The starting design is a 79-residue, three-helix minibinder set against a DNA-binding domain-containing protein from an unclassified Burkholderia.

Target sequence: MDDTLLAAELDLPAIQHWMQAATTHPGGLGAGLAQARALHGAGIERVIATAAGVDPRARLAVYADGYWMRLIACLEAEFPALLRLLGPSLFRFFARAYLARHPSRSPTLHTLGAEFPAFLLRSQRRMANGPRPAMQSFALALATL

Starting design: MSEKARRLLRKLKREFPKNVEENLDDLVEYFAKRGGIEDDPEAKEKLRELMPKIVEMINELAEYYAEELDDDFLEFFLN

Backbone model:
Amino acid sequence: MDDTLLAAELDLPAIQHWMQAATTHPGGLGAGLAQARALHGAGIERVIATAAGVDPRARLAVYADGYWMRLIACLEAEFPALLRLLGPSLFRFFARAYLARHPSRSPTLHTLGAEFPAFLLRSQRRMANGPRPAMQSFALALATL
Amino acid sequence: MSEKARRLLRKLKREFPKNVEENLDDLVEYFAKRGGIEDDPEAKEKLRELMPKIVEMINELAEYYAEELDDDFLEFFLN
């Protein structure tokens, strides 16, 4: 283990880790900024410059939005029937809810959507608070899509 | 949840059933083909009859998740 980094100093790798913590937090940008501050001792004002009158949070949000849109696009490609049924807006809503509760633990995107059908099935059953024939049929259809 | 996010969700929940109804024939054919029942008129009619109930359940699920997610997410992904 190389112990060359000082806790109070942000070099390029630390800035990159700060950015990743802030922009990819499952709970959204606010939670990500809090975690990045806790991990690195730096608020957004220390990492993102105000340039040309552009709000640093708005600049950071562009990167966070891009990250989530890329993951959601993978889910859209994996579940075309569900996308066809829901349409893009509603699909993205459910996909983001899934990603908030199932942050990526895989080094690849190939397994990103592996638990998406089960997530929707569990959520449907919890909302129903018991079995209904129509709800059971819907849950089984989601599990096979 | 912010008032803006609530308005976006209400709009989405209102528009989703209309979109399904307007495209019902296409959706039934699509899912019938995927389910291997494209040549079964009785099964396709049952699927058609089930679609409004499926839409209702999806809207209920969306409302459930809207209460659990923060407003930044809802504004970005619903707009």

The binder's first helix lies along the target from Ala81 to Leu90. Its second covers a hydrophobic surface around target Phe93, Phe94 and Phe119, and its third reaches target Arg92, Arg96 and Met69. Binder Glu68 and Asp72 form salt bridges with target Arg101 and Arg57, respectively.

All structures and effects on binding here are a prediction model's assessments of the interface, not measurements. Each candidate is built from and compared with the parent, the best design so far.

The first candidate, Tyr65→Phe, outperforms the starting design in silico. In the second helix, the tyrosine sits among target Phe93, Ala97 and Phe119 and hydrogen-bonds to Ser123. Phenylalanine gives up that bond, keeps those neighbours and adds target Phe94 and Leu120. This largely nonpolar pocket probably suits a ring with no hydroxyl to accommodate. Phe65 is carried forward.

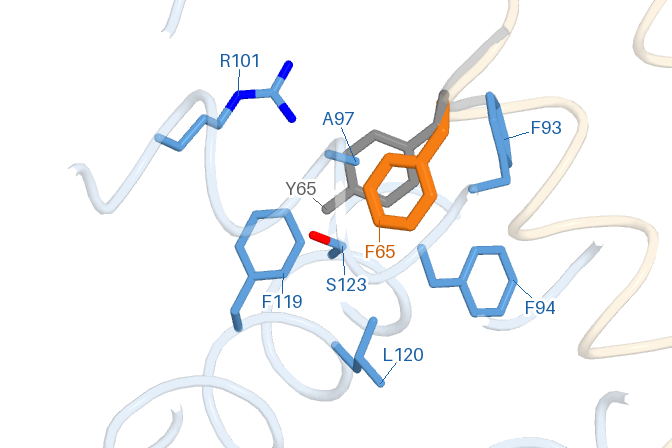
Tyr65→Phe, with the old side chain in gray, the new one in orange and target residues, including Phe93, Phe94 and Ser123, in blue. Each close-up shows one of several predicted models, with close polar atoms joined by dashes; a bond that most other predictions lack is treated as absent in the text.

Phe16→Gln, in the first helix, ranks about level with the parent. Glutamine lies against target Leu86 and Leu90 as the ring did, so its methylene groups may be an adequate stand-in. Nearby, binder Asn19 gains a hydrogen bond to the backbone of target Leu85, but the substitution is not kept.

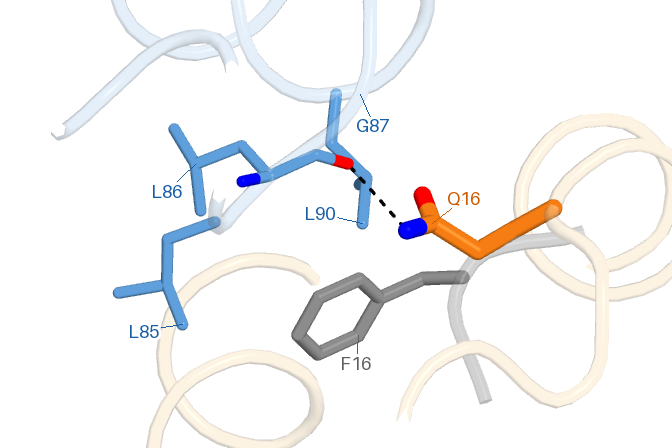
Phe16→Gln beside target Leu85, Leu86 and Leu90.

Ile58→Val is predicted to be harmless but no help. Shorter by one carbon, this second-helix side chain still meets target Leu86, Leu90 and Phe94 while letting go of Leu85 and Phe138. Binder Leu47 picks up the Phe138 contact, which may compensate. The parent keeps isoleucine.

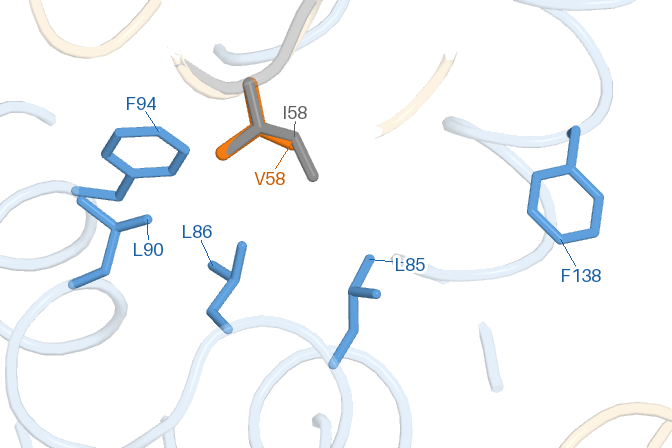
Ile58→Val among target Leu86, Leu90, Phe94 and Phe138.

With Phe16→Tyr, the design ranks better. The ring stays against target Leu86 and Leu90, and its new hydroxyl hydrogen-bonds to the backbone of target Leu85. Neither phenylalanine nor glutamine makes that bond from this position, so the likely advantage is a polar anchor added to an intact hydrophobic contact. Tyr16 joins Phe65 in the parent.

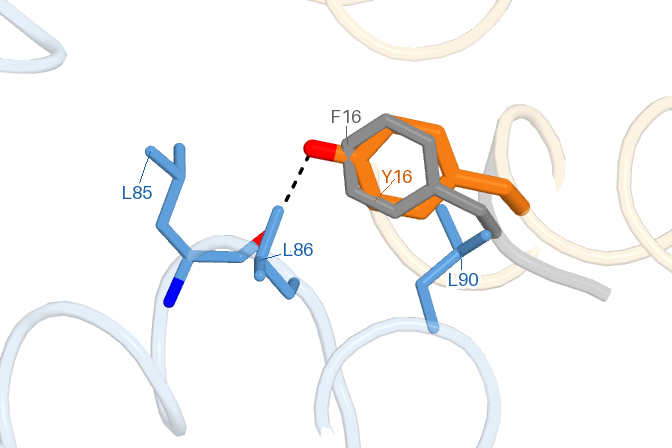
Phe16→Tyr with target Leu85, Leu86 and Leu90.

Together, Leu12→Ile, Ala62→Asn and Asp72→Glu rank far worse and are discarded. In the parent, Leu12 touches target Ser89 and Leu90, Ala62 sits against target Phe94, and Asp72 pairs with target Arg57. The candidate cannot be placed reliably, so its contacts are unknown. A larger, polar asparagine could be awkward beside Phe94, but any of the three may be responsible.

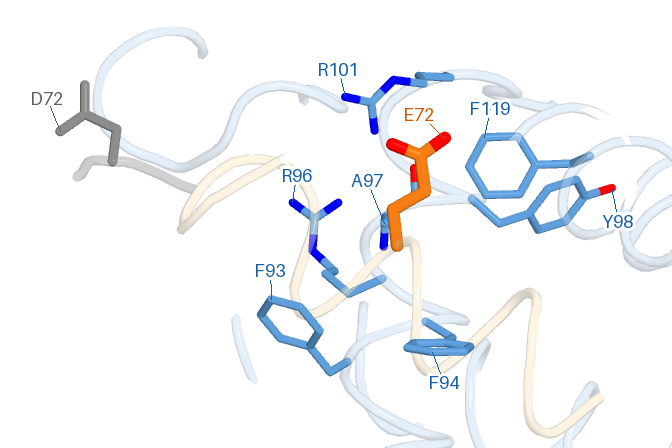
Asp72→Glu, overlaid on the parent's pose, with target Phe93, Arg96 and Arg101.

Met57→Phe underperforms in silico by a wide margin. From the second helix, methionine reaches target Gln124, Arg132 and Leu140. The ring keeps Gln124 but trades the others for Met127 and Met135. Those seem reasonable partners, so the contacts alone do not explain the drop, though a rigid ring may fit here less well than a flexible chain. Methionine stays.

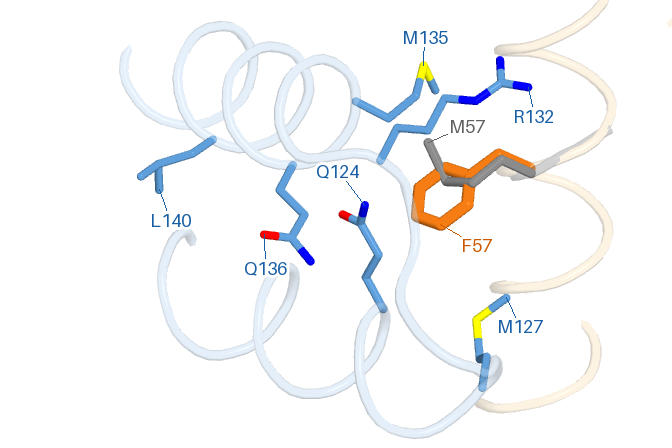
Met57→Phe amid target Gln124, Met127, Met135 and Leu140.

Leu50→Arg leaves the ranking essentially unchanged and is not adopted. Leucine touches target Met135 from the second helix, whereas arginine finds no lasting partner. That hydrophobic contact appears to contribute little.

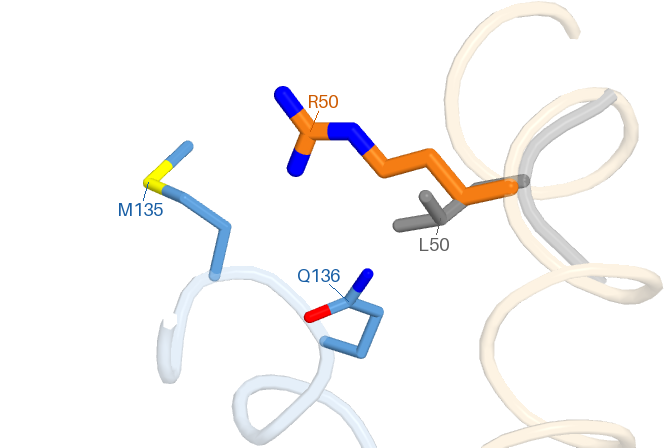
Leu50→Arg near target Met135 and Gln136.

The combination of Leu12→Met, Glu68→Thr and Asp70→Leu is predicted to be neutral. Met12 holds target Leu90 but loses Ser89, Thr68 only grazes target Arg101 where there was a salt bridge, and Leu70 settles from a binder loop onto target Gly27. Binder Asp72 also loses its salt bridge to target Arg57. Either these charge pairs are dispensable here or new contacts offset them. The parent stands.

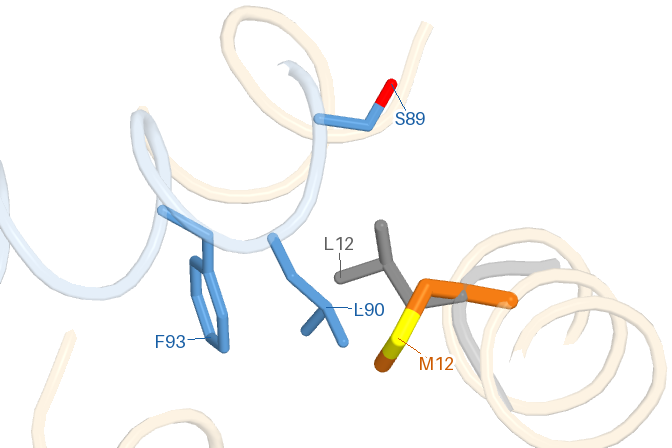
Leu12→Met beside target Ser89, Leu90 and Phe93.

A candidate carrying Leu8→Phe, Leu12→Asn and Ala66→Gly ranks much worse and is dropped. In the parent, Leu8 has no stable target contact, Leu12 rests on target Ser89 and Leu90, and Ala66 just brushes target Phe93. No dependable pose emerges for the candidate. Asparagine may spoil a hydrophobic contact and glycine may loosen the second helix, but the effects cannot be separated.

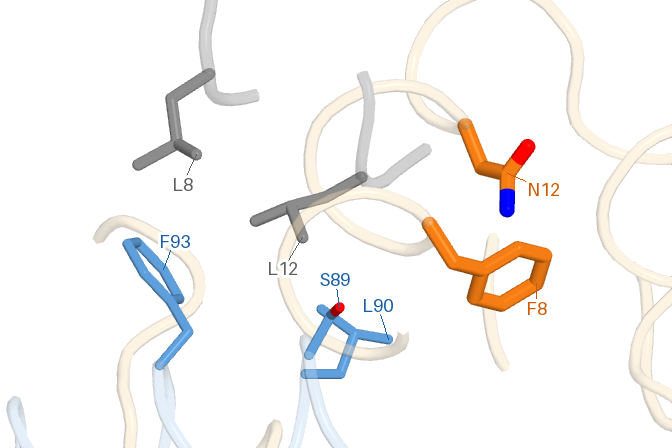
Leu12→Asn and Leu8→Phe, superimposed on the parent's pose, with target Ser89, Leu90 and Phe93.

Phe31→Tyr, Met57→Leu and Glu60→Met are predicted to be very harmful as a set, so none is kept. The parent's Phe31 nestles among target Ala81, Leu85 and Ala143, while its Met57 and Glu60 both meet target Arg132, the latter through a salt bridge. The new placement is too uncertain to read. A hydroxyl in a nonpolar patch, a branched chain at 57 and the lost charge are all possible causes.

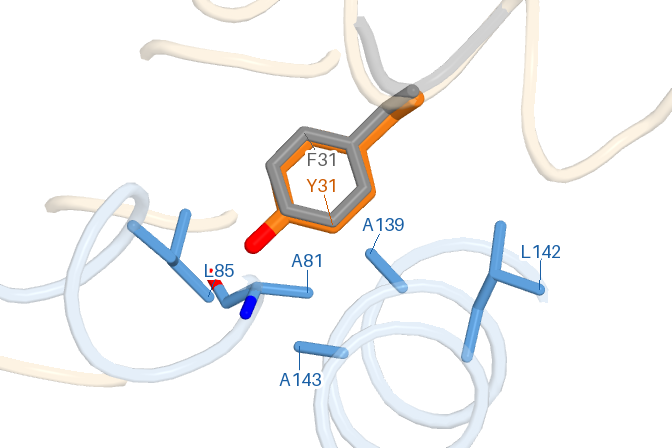
Phe31→Tyr, laid onto the parent's pose, with target Ala81, Leu85 and Ala143.

Combining Ile54→Val, Glu68→Ser and Phe73→Ile gives a candidate that outperforms the parent in silico. Position 54 switches from target Ala139 to Leu85, and Ser68 replaces the salt bridge to target Arg101 with a hydrogen bond. In the third helix, Ile73 keeps the contact with target Arg96 and adds Gly27 and Gly28 in a target loop. Smaller side chains may allow a closer fit, although no single substitution can be credited. All three enter the parent.

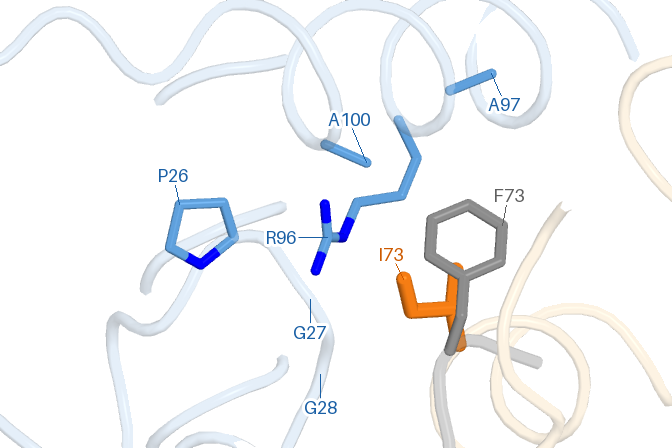
Phe73→Ile with target Gly27, Gly28 and Arg96.

Tyr16→Met, Met57→Tyr and Leu61→Tyr rank far below this new parent and are set aside. There is no trustworthy pose to inspect. Methionine lacks the hydroxyl that bonds to target Leu85, and the tyrosines may crowd each other where Met57 and Leu61 both met target Gln124. That would fit the earlier result for a ring at 57, without isolating the cause.

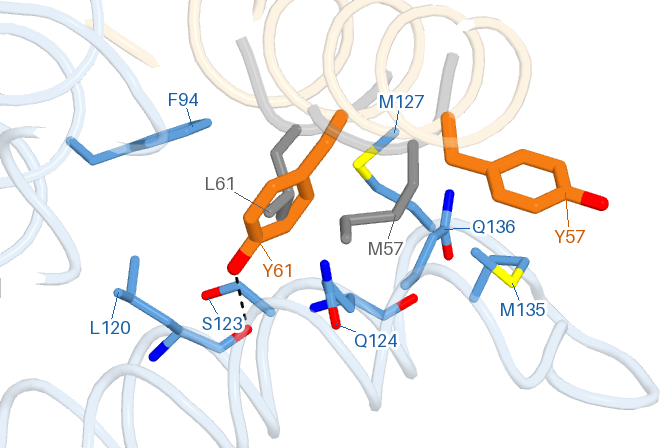
Leu61→Tyr and Met57→Tyr near target Phe94, Ser123, Gln124 and Met127.

With Leu27→Phe, Tyr30→Gly and Leu61→Phe, the design underperforms heavily in silico. Phe27 keeps target Arg84 and adds Leu85, but glycine gives up the tyrosine's contacts with target Ala81 and Arg84. Phe61 loses target Ser123 and gains Met127 and Leu140, while binder Met57 comes off Leu140 and binder Ala62 comes off target Phe94. A stripped first helix or a crowded second could account for the result. The parent is retained.

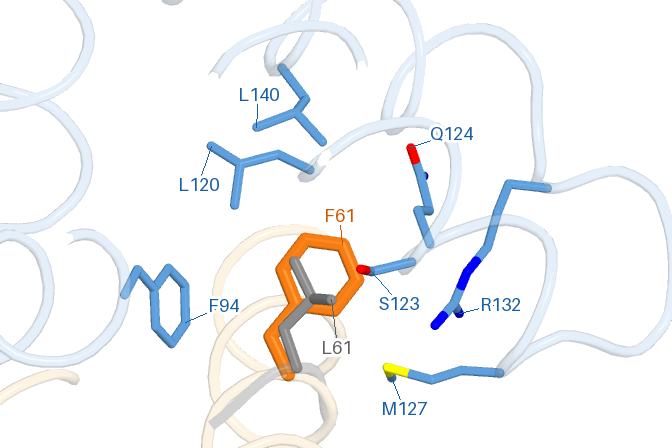
Leu61→Phe among target Phe94, Gln124, Met127 and Leu140.

Tyr30→Phe makes no appreciable difference to the ranking. Either ring lies against target Ala81 and Arg84, suggesting that this hydroxyl, unlike the one on binder Tyr16, does little at the interface. Tyrosine remains.

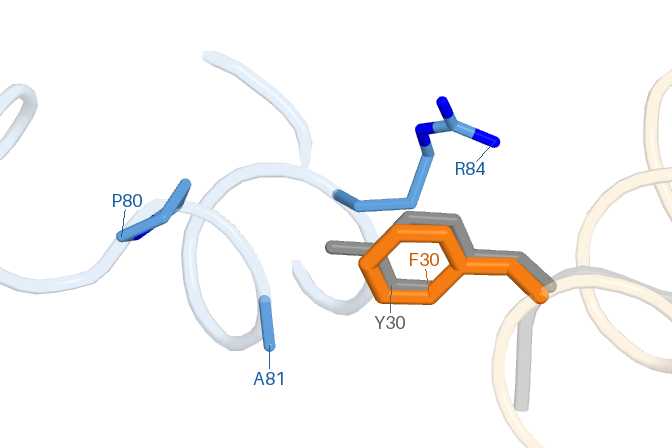
Tyr30→Phe beside target Pro80, Ala81 and Arg84.

Phe31→Met, Asp72→His and Ile73→Trp together rank far worse and go no further. Phe31 contacted target Ala81, Leu85, Leu142 and Ala143, whereas methionine scarcely reaches Leu85. His72 only skims target Asp65, losing aspartate's salt bridge to target Arg57 and its hydrogen bond to the backbone of target Gly30. Trp73 keeps target Arg96 but leaves the glycine loop for target Trp68. Any of these losses could contribute.

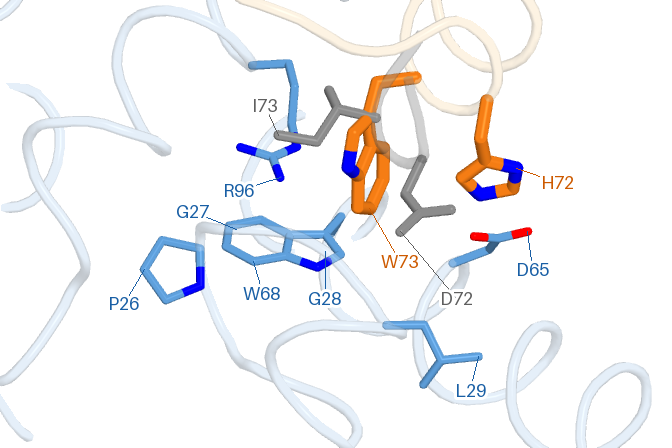
Ile73→Trp and Asp72→His with target Gly27, Asp65, Trp68 and Arg96.

Glu38→Pro, Glu45→Gln and Met57→Glu come out about even with the parent, which stays in place. Binder positions 38, in a loop, and 45, in the second helix, have no persistent target contact before or after. Glu57 retains target Gln136 but loses Gln124 and Leu140. In this combination, at least, a flexible chain at 57 seems acceptable even when charged.

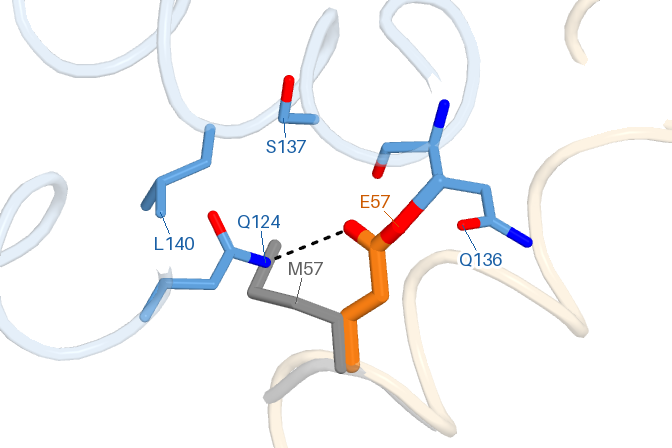
Met57→Glu near target Gln124, Gln136 and Leu140.

Asp72→Phe is predicted to be very harmful and is rejected. The ring can replace neither the salt bridge to target Arg57 nor the hydrogen bond to target Gly30, and it finds no stable contact of its own. The binder shifts, and even its distant Tyr16 loses the bond to target Leu85. Aspartate may therefore help set the overall pose, though an earlier candidate lost the salt bridge without penalty while keeping the residue.

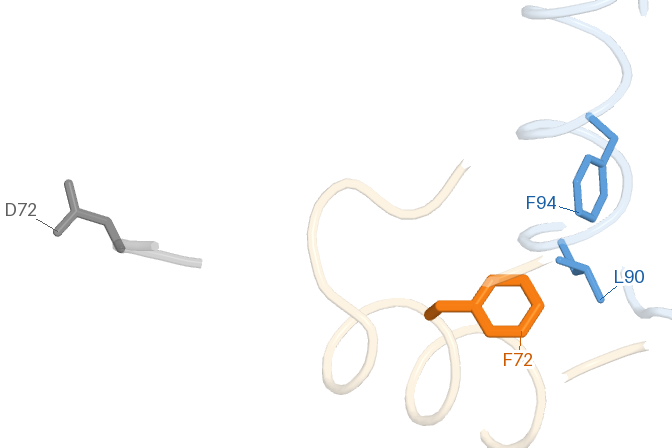
Asp72→Phe, with the parent laid onto the candidate's pose and target Leu90 and Phe94 shown.

The best design overall carries Phe16→Tyr, Ile54→Val, Tyr65→Phe, Glu68→Ser and Phe73→Ile. It ranks far better than the start, and its interface is predicted with confidence.

Final design: MSEKARRLLRKLKREYPKNVEENLDDLVEYFAKRGGIEDDPEAKEKLRELMPKVVEMINELAEYFAESLDDDILEFFLN

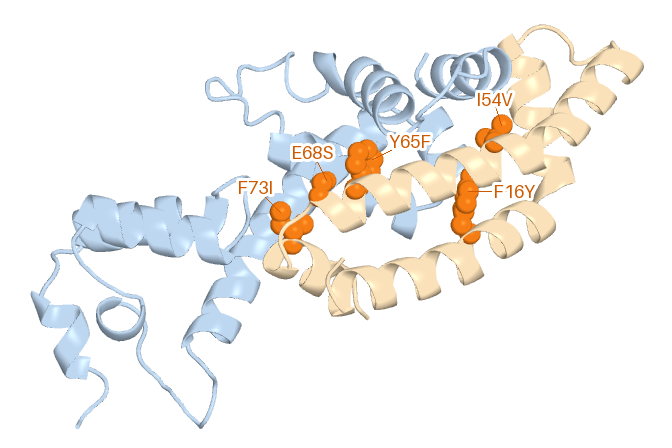
The final complex, with the target in pale blue, the binder in pale orange and side chains that differ from the start as orange spheres.

Against this target, the predictions favor a hydrophobic centre with well-placed polar anchors. Binder position 65 prefers phenylalanine to tyrosine in the pocket lined by target Phe93, Phe94, Phe119 and Leu120, with binder Ile58, Leu61 and Ala62 also covering Phe94. Position 16 prefers the reverse, apparently because its hydroxyl can reach the backbone of target Leu85. Rings at binder positions 30 and 31 cover the patch around target Ala81, and either tyrosine or phenylalanine serves at 30.

Toward the binder's other end, the predictions favor aspartate at 72, facing target Arg57 and Gly30. The smaller Val54, Ser68 and Ile73 are favored as a group, while position 50 tolerates arginine and 58 tolerates valine.

The clearest things to avoid are phenylalanine at 57 and at 72, each predicted to be very harmful alone. Rings at 61, glycine within the helices and replacements for Phe31 also deserve caution, although the evidence against them comes only from combined substitutions.